# Designing a minibinder against a Thorarchaeota Roadblock/LAMTOR2 protein

The target is a Roadblock/LAMTOR2 domain-containing protein from a Thorarchaeota archaeon.

Target sequence: MQSAAGVVGTKHKIDTVLIGTNRRYGDVMRGCVIVNERGLVIASMAEDQSMVTAMAAMTALIADTAHRAASNVGLSSPSSVVIRTPDGTYAVVEFTMRGRPFRVGALLKDQCKRTWFRRQLSPERIIEEISTRVRRILEER

Starting minibinder sequence: QERREEEARALIEEAERLQRETFREASPEQHDPIREFFEETKRRIRNGADLNEVRSEMRLGQVLFTLQ

Here is the predicted structure of the unmutated complex.
């Protein structure tokens, strides 16, 4: 049975995952959103709230398009999508929890400018870590 | 600012819509906790809570109350 205090505690745990993961990887995320099956943001991390709204829409579009593309060529459902540009990287991953899809979208800083003296960043690793930790938090319910 | 008041009113309306949707999808034994949660959410909005924080929290609440 879920309670109001339980919702607040769960939100805090998810927020802690977003902030903590970003810090462990060197503050490389400009923004991150977690959306439910309707594309509504249930948690986010960003300095600009208008970015959160845009990212929720783009995360949903990217995930839906990837599913359609995979289906059209006979591939299984995609596990992740990464869009690399000179200005940054956008990564999306989907997880399912009790039959309901959730998506994580992250906008990463330009690695060439920010990581000249650091190891190459793996967008897949960051977003999969967030996905795994958030899924575990939601499974506790 | 007056913009916050307008946004707060809109968010209260969303909370009322989410409560109705959550009642329809959740099991009956969850109805009292759901009502308590959304009434507290509206109180927090009226008392000046951060609207961006409340918005995502109440949407998470709907998810948690309706998980199978």
């Amino acid at each position: 049975m879920q309670s109001a205090a339980g919702v607040v505690g769960t939100k805090h745990k998810i927020d802690t995952v977003l902030i903590g993961t970003n810090r462990r990887y060197g503050d490389v995320m400009r923004g991150c959103v977690i959306v439910n099956e309707r594309g509504l943001v249930i948690a986010s991390m960003a300095e600009d709230q208008s970015m959160v709204t845009a990212m929720a829409a783009m995360t949903a579009l990217i995930a839906d398009t990837a599913h359609r593309a995979a289906s059209n060529v006979g591939l299984s459902s995609p596990s992740s999508v990464v869009i690399r540009t000179p200005d940054g990287t956008y990564a999306v991953v989907e997880f399912t929890m009790r039959g309901r899809p959730f998506r994580v979208g992250a906008l990463l800083k330009d690695q060439c400018k920010r990581t000249w003296f650091r190891r190459q960043l793996s967008p897949e690793r960051i977003i999969e870590e967030i996905s795994t930790r958030v899924r575990r938090i939601l499974e506790e319910r | 600012q007056e913009r916050r008041e307008e946004e707060a009113r809109a968010l209260i309306e969303e909370a009322e819509r989410l409560q109705r949707e959550t009642f329809r999808e959740a099991s009956p034994e969850q109805h009292d906790p759901i009502r308590e949660f959304f009434e507290e959410t509206k109180r927090r909005i009226r008392n000046g809570a951060d609207l961006n924080e409340v918005r995502s929290e109440m949407r998470l609440g709907q998810v948690l109350f309706t998980l199978q």

Every structure and effect on binding described here is a computational prediction, plausible but not measured.

## Facing the target's N-terminus

The first design combines E29Q in the binder's helix 2 with L60M in helix 3, and it underperforms the starting baseline in silico. Glu29 rests against the target's Met1, whereas Gln29 finds no lasting partner. Leu60 nestles among the target's Thr10, Lys11, Ile14 and Ile42; the more flexible methionine trades Thr10 for Val7. The binder's Gln30 also stops resting on Met1. Either replacement could be responsible.

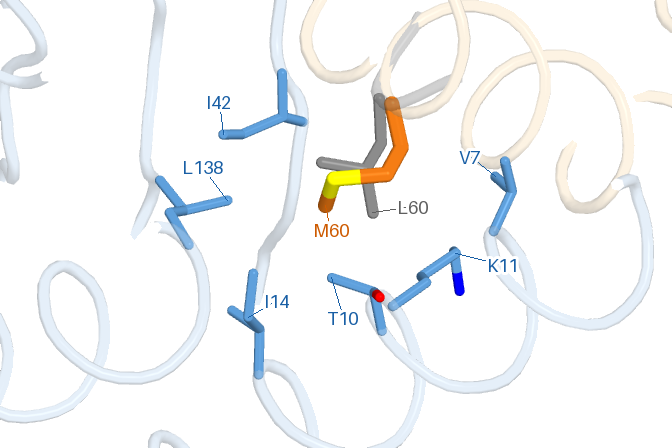
L60M beside the target's Val7, Thr10, Lys11, Ile14 and Ile42, with the old side chain gray, the new one orange and target residues blue. Each close-up shows one of several predicted models, with close polar atoms joined by dashes; the description keeps to bonds found in a majority of the models.

With F37E, in helix 2, the design is expected to be a much weaker binder. The phenylalanine ring covers the target's Ala4 and Val7, and with glutamate there the binder cannot be placed reliably. A charged carboxylate is probably a poor cover for these nonpolar side chains.

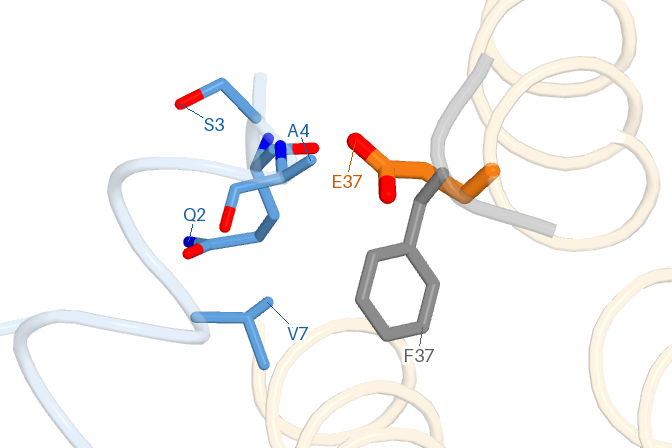
F37E with the target's Gln2, Ser3, Ala4 and Val7.

Pairing E57D with L64P in helix 3 gives a design that underperforms badly in silico. Glu57 only grazes the target, but Leu64 lies against its Gln2, Val7, Thr10 and Arg141. No dependable binding arrangement emerges after the change. Proline lacks the backbone NH that a helix needs, making it the likelier culprit, although the replacements are not separated.

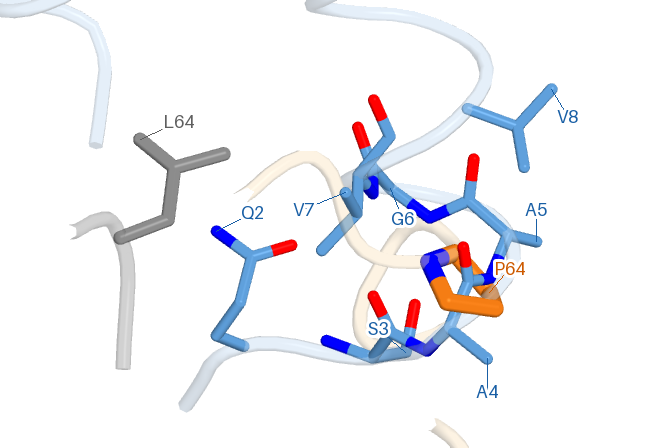
L64P, laid onto the earlier design's pose, with the target's Gln2 through Val8.

E53Q, also in helix 3, is expected to make a weaker binder. Glu53 forms a salt bridge with the target's Lys11, while glutamine, similar in size but neutral, holds no consistent contact. This suggests that the negative charge matters here.

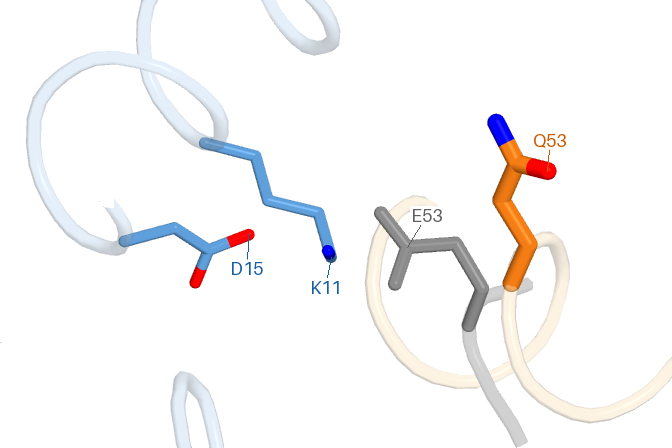
E53Q with the target's Lys11 and Asp15.

## The edges of the interface

The next design carries E25L in helix 1 and L67M in the binder's tail. It outperforms the baseline in silico and takes its place. Glu25 just brushes the target's Arg38, and Leu25 has no regular target contact. Met67 lies against the target's Met97 and Arg98, as leucine does. Elsewhere, the binder's Glu36 gains contact with the target's Ala4, while binder Asn52 loses target Gln49. These shifts do not clearly explain the gain, and neither replacement can be credited alone.

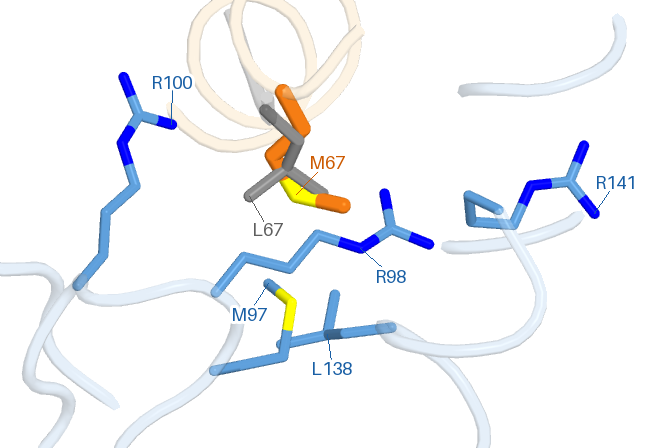
L67M with the target's Met97, Arg98, Arg100, Leu138 and Arg141.

A weaker binder is expected from S56R in helix 3. The small serine sits against the target's Val41 and Ile42. Arginine keeps Val41, reaches Ala43 and hydrogen-bonds to Gln49, but gives up Ile42. The close fit of a small residue may be worth more than the extra reach.

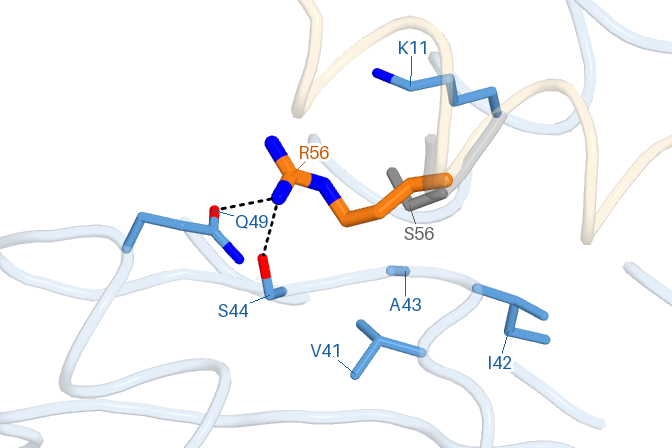
S56R with the target's Val41, Ile42, Ala43 and Gln49.

## The far end of helix 3

Together, Q62H and V63P underperform the baseline by a wide margin in silico. Binder position 62 is peripheral with either side chain. Val63 touches the target's Phe102 and makes a backbone hydrogen bond to its Arg100; proline keeps the former and loses the latter. A distorted helix is a plausible cause, though this design cannot exclude a cost from histidine.

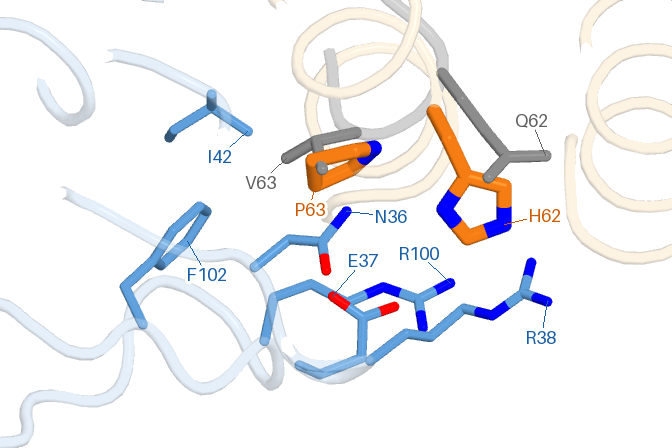
V63P and Q62H with the target's Asn36, Glu37, Arg38, Arg100 and Phe102.

The design with F65M is expected to be a far weaker binder. Phe65 spreads across the target's Gln2, Ser3 and Val7, whereas methionine reaches only Gln2. The binder's Ser56 also loses the target's Val41 and Ile42. A broad, rigid ring seems to fill this site in a way that a thin, flexible chain cannot.

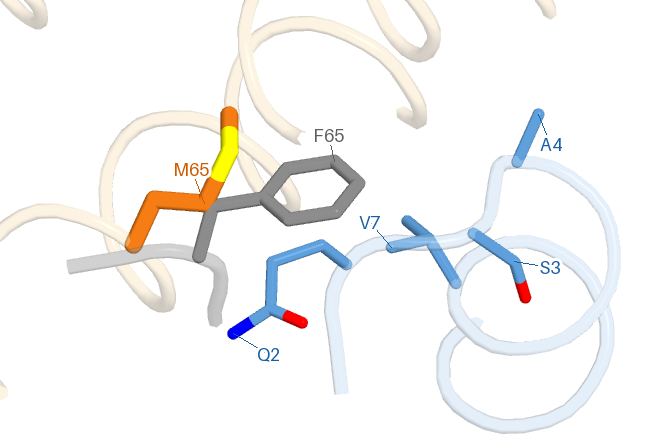
F65M with the target's Gln2, Ser3, Ala4 and Val7.

## Around the target's Val7 and Val8

E57R reverses a charge in helix 3, and the design outperforms in silico, becoming the baseline. Glu57 touches the target's Lys11; arginine keeps that contact and extends to Val8. The binder's Asn52 also regains the target's Gln49, with a hydrogen bond. Charge alone would favor glutamate beside lysine, so the benefit may come from arginine's longer nonpolar stem.

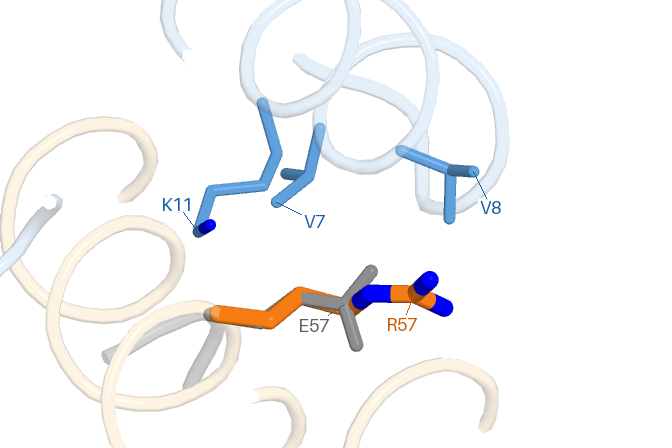
E57R with the target's Val7, Val8 and Lys11.

F37Y adds only a hydroxyl group to the ring in helix 2, yet a much weaker binder is expected. Tyrosine still covers the target's Ala4 and Val7 and also touches Val8. However, the binder's Arg57 loses Val8, Leu60 loses the target's Thr10, and Leu64 loses its Gln2. The hydroxyl may crowd the site and nudge helix 3 aside. Like glutamate, it brings polarity to a patch that appears to prefer none.

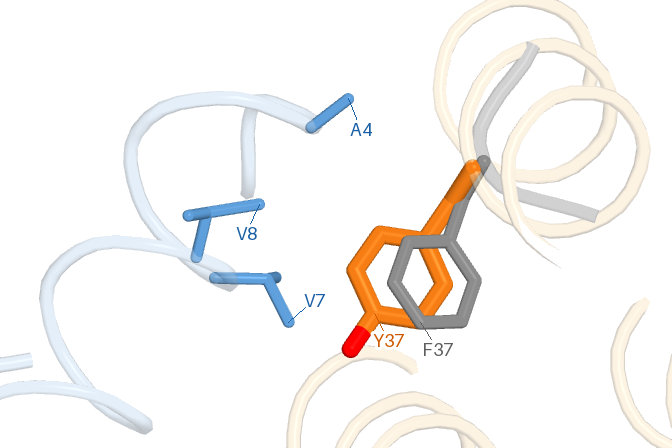
F37Y with the target's Ala4, Val7 and Val8.

## Helix 3 and the tail against the target's strands and loops

On its own, V63P underperforms severely in silico. Valine rests on the target's Phe102, while the proline design has no trustworthy placement. Proline is therefore enough for a large predicted loss without Q62H, probably because it disturbs the helix that carries much of the interface.

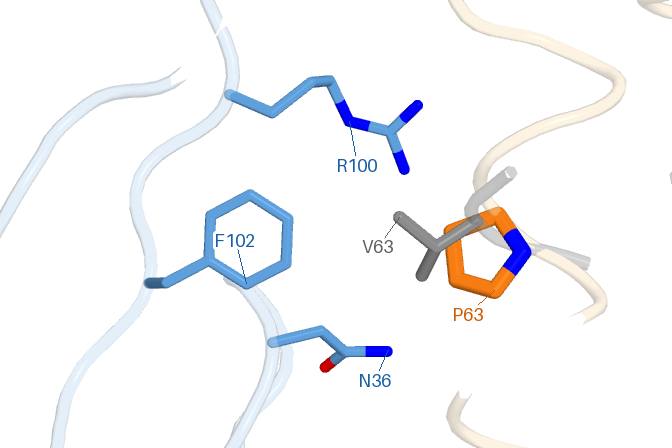
V63P, laid onto the earlier design's pose, with the target's Asn36, Arg100 and Phe102.

Combining F37E with M67F is expected to give a far weaker binder. In the baseline, Phe37 covers the target's Ala4 and Val7, and Met67 meets its Met97 and Arg98; with both replaced, the binder's position is uncertain. F37E alone has the same effect on the starting design, so little can be learned about phenylalanine in the tail.

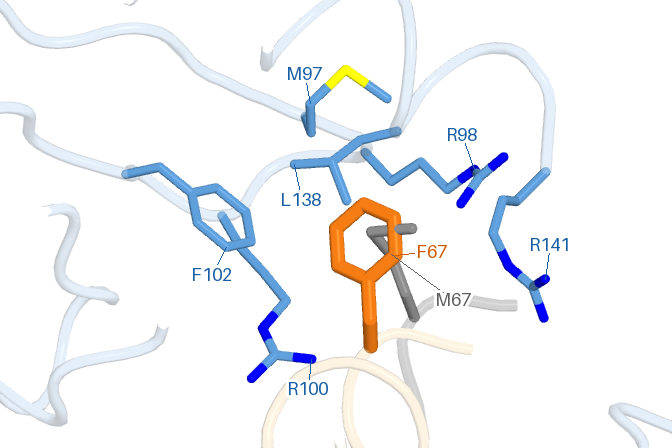
M67F with the target's Met97, Arg98, Arg100 and Phe102.

With R59N in helix 3, the design is expected to be a stronger binder, and it becomes the baseline. Arg59 leans on the target's Leu40. Asparagine preserves this contact and adds a hydrogen bond to the backbone of the target's Val41, while the binder's Thr66 gains a backbone hydrogen bond to the target's Arg100. A shorter polar side chain seems better placed to meet the backbone at this strand edge.

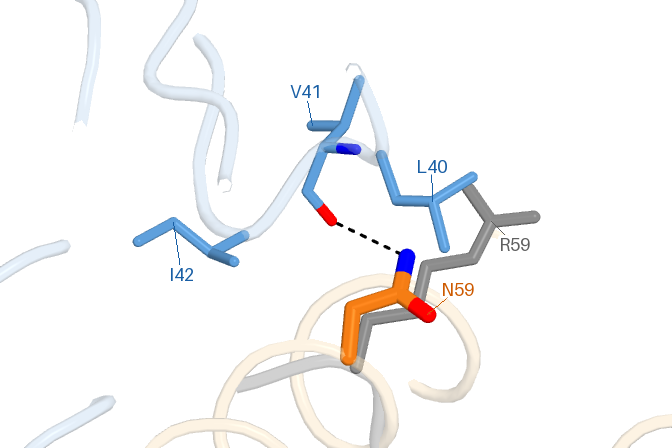
R59N with the target's Leu40, Val41 and Ile42.

T66S removes a methyl group at the end of helix 3, and the design underperforms in silico. Threonine hydrogen-bonds to the target's Arg100 through both backbone and side chain. Serine has a hydroxyl too, but makes only glancing contact. Threonine's branch may hold the hydroxyl in a useful orientation.

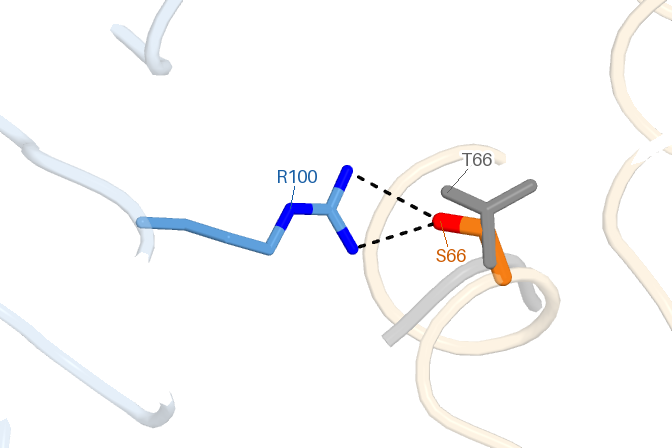
T66S with the target's Arg100.

The helix 3 pair N52H and N59H performs about as well as the baseline in silico and is not carried forward. His52 stays against the target's Gln49 but lacks asparagine's hydrogen bond. His59 reproduces both the Leu40 contact and the bond to the target's Val41 backbone. This fits the idea that position 59 needs a compact hydrogen-bonding group, although opposing effects could be cancelling.

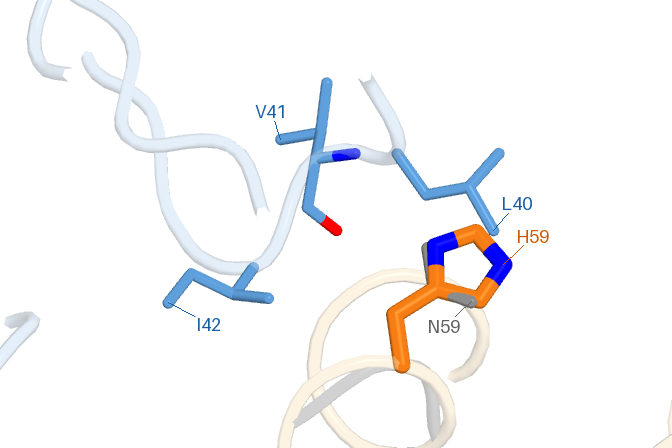
N59H with the target's Leu40, Val41 and Ile42.

A design carrying L64S and M67L is expected to be a weaker binder. Ser64 keeps the target's Gln2 and makes a backbone hydrogen bond to its Arg141, but abandons Val7 and Thr10. Leu67 keeps the target's Met97 and exchanges Arg98 for Arg100 and Arg141. Lost nonpolar contact at position 64 is a reasonable explanation, but the tail may contribute.

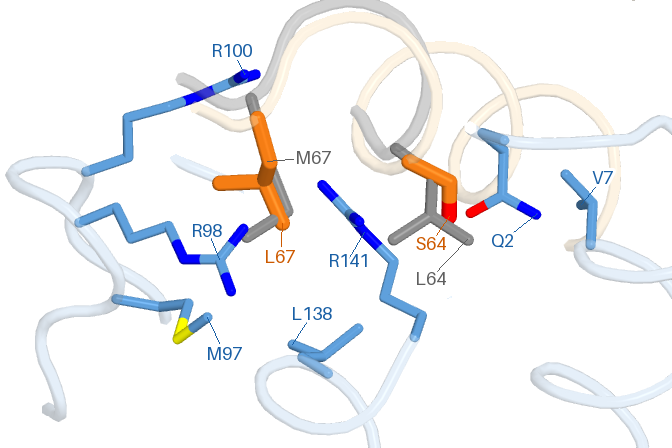
M67L and L64S with the target's Gln2, Val7, Met97, Arg98, Arg100 and Arg141.

## The whole interface

The best design carries E25L, E57R, R59N and L67M. It is expected to be a much stronger binder than the starting design, and its interface is predicted with confidence.

Final sequence: QERREEEARALIEEAERLQRETFRLASPEQHDPIREFFEETKRRIRNGADLNEVRSRMNLGQVLFTMQ

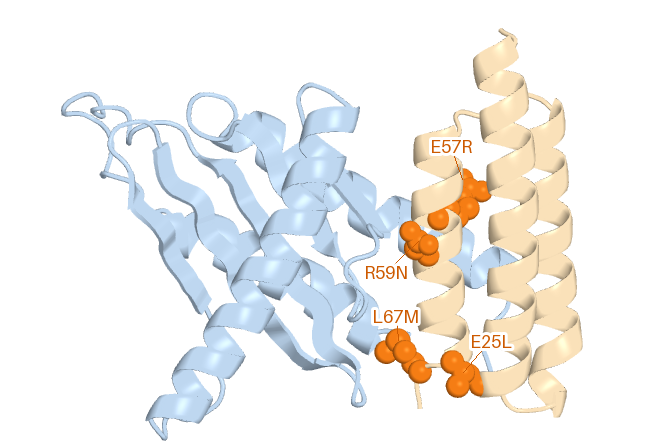
The final complex, with the target pale blue, the binder pale orange and side chains that differ from the start as orange spheres.

The predictions favor a nonpolar core against the target's N-terminal helix and nearby strands. Binder positions 37 and 65 do best with phenylalanine, covering the target's Val7 and its neighbors. Leu60 sits by the target's Ile14 and Ile42, Leu64 by its Val7 and Thr10, and Val63 by its Phe102, although the evidence for the leucines comes only from paired replacements.

Around this core, the predictions favor an acidic residue at binder position 53 near the target's Lys11, a small residue at 56 beside its Ile42, and arginine at 57 to reach its Val8. Position 59 suits asparagine, or perhaps histidine, bonding to the target's Val41 backbone, and position 66 suits threonine facing its Arg100. Leu25 and Met67 are supported only as a pair.

The changes to avoid, by these predictions, are proline in helix 3, a charge or hydroxyl at position 37, loss of the ring at 65, a long side chain at 56, and even the conservative swaps to glutamine at 53 or serine at 66.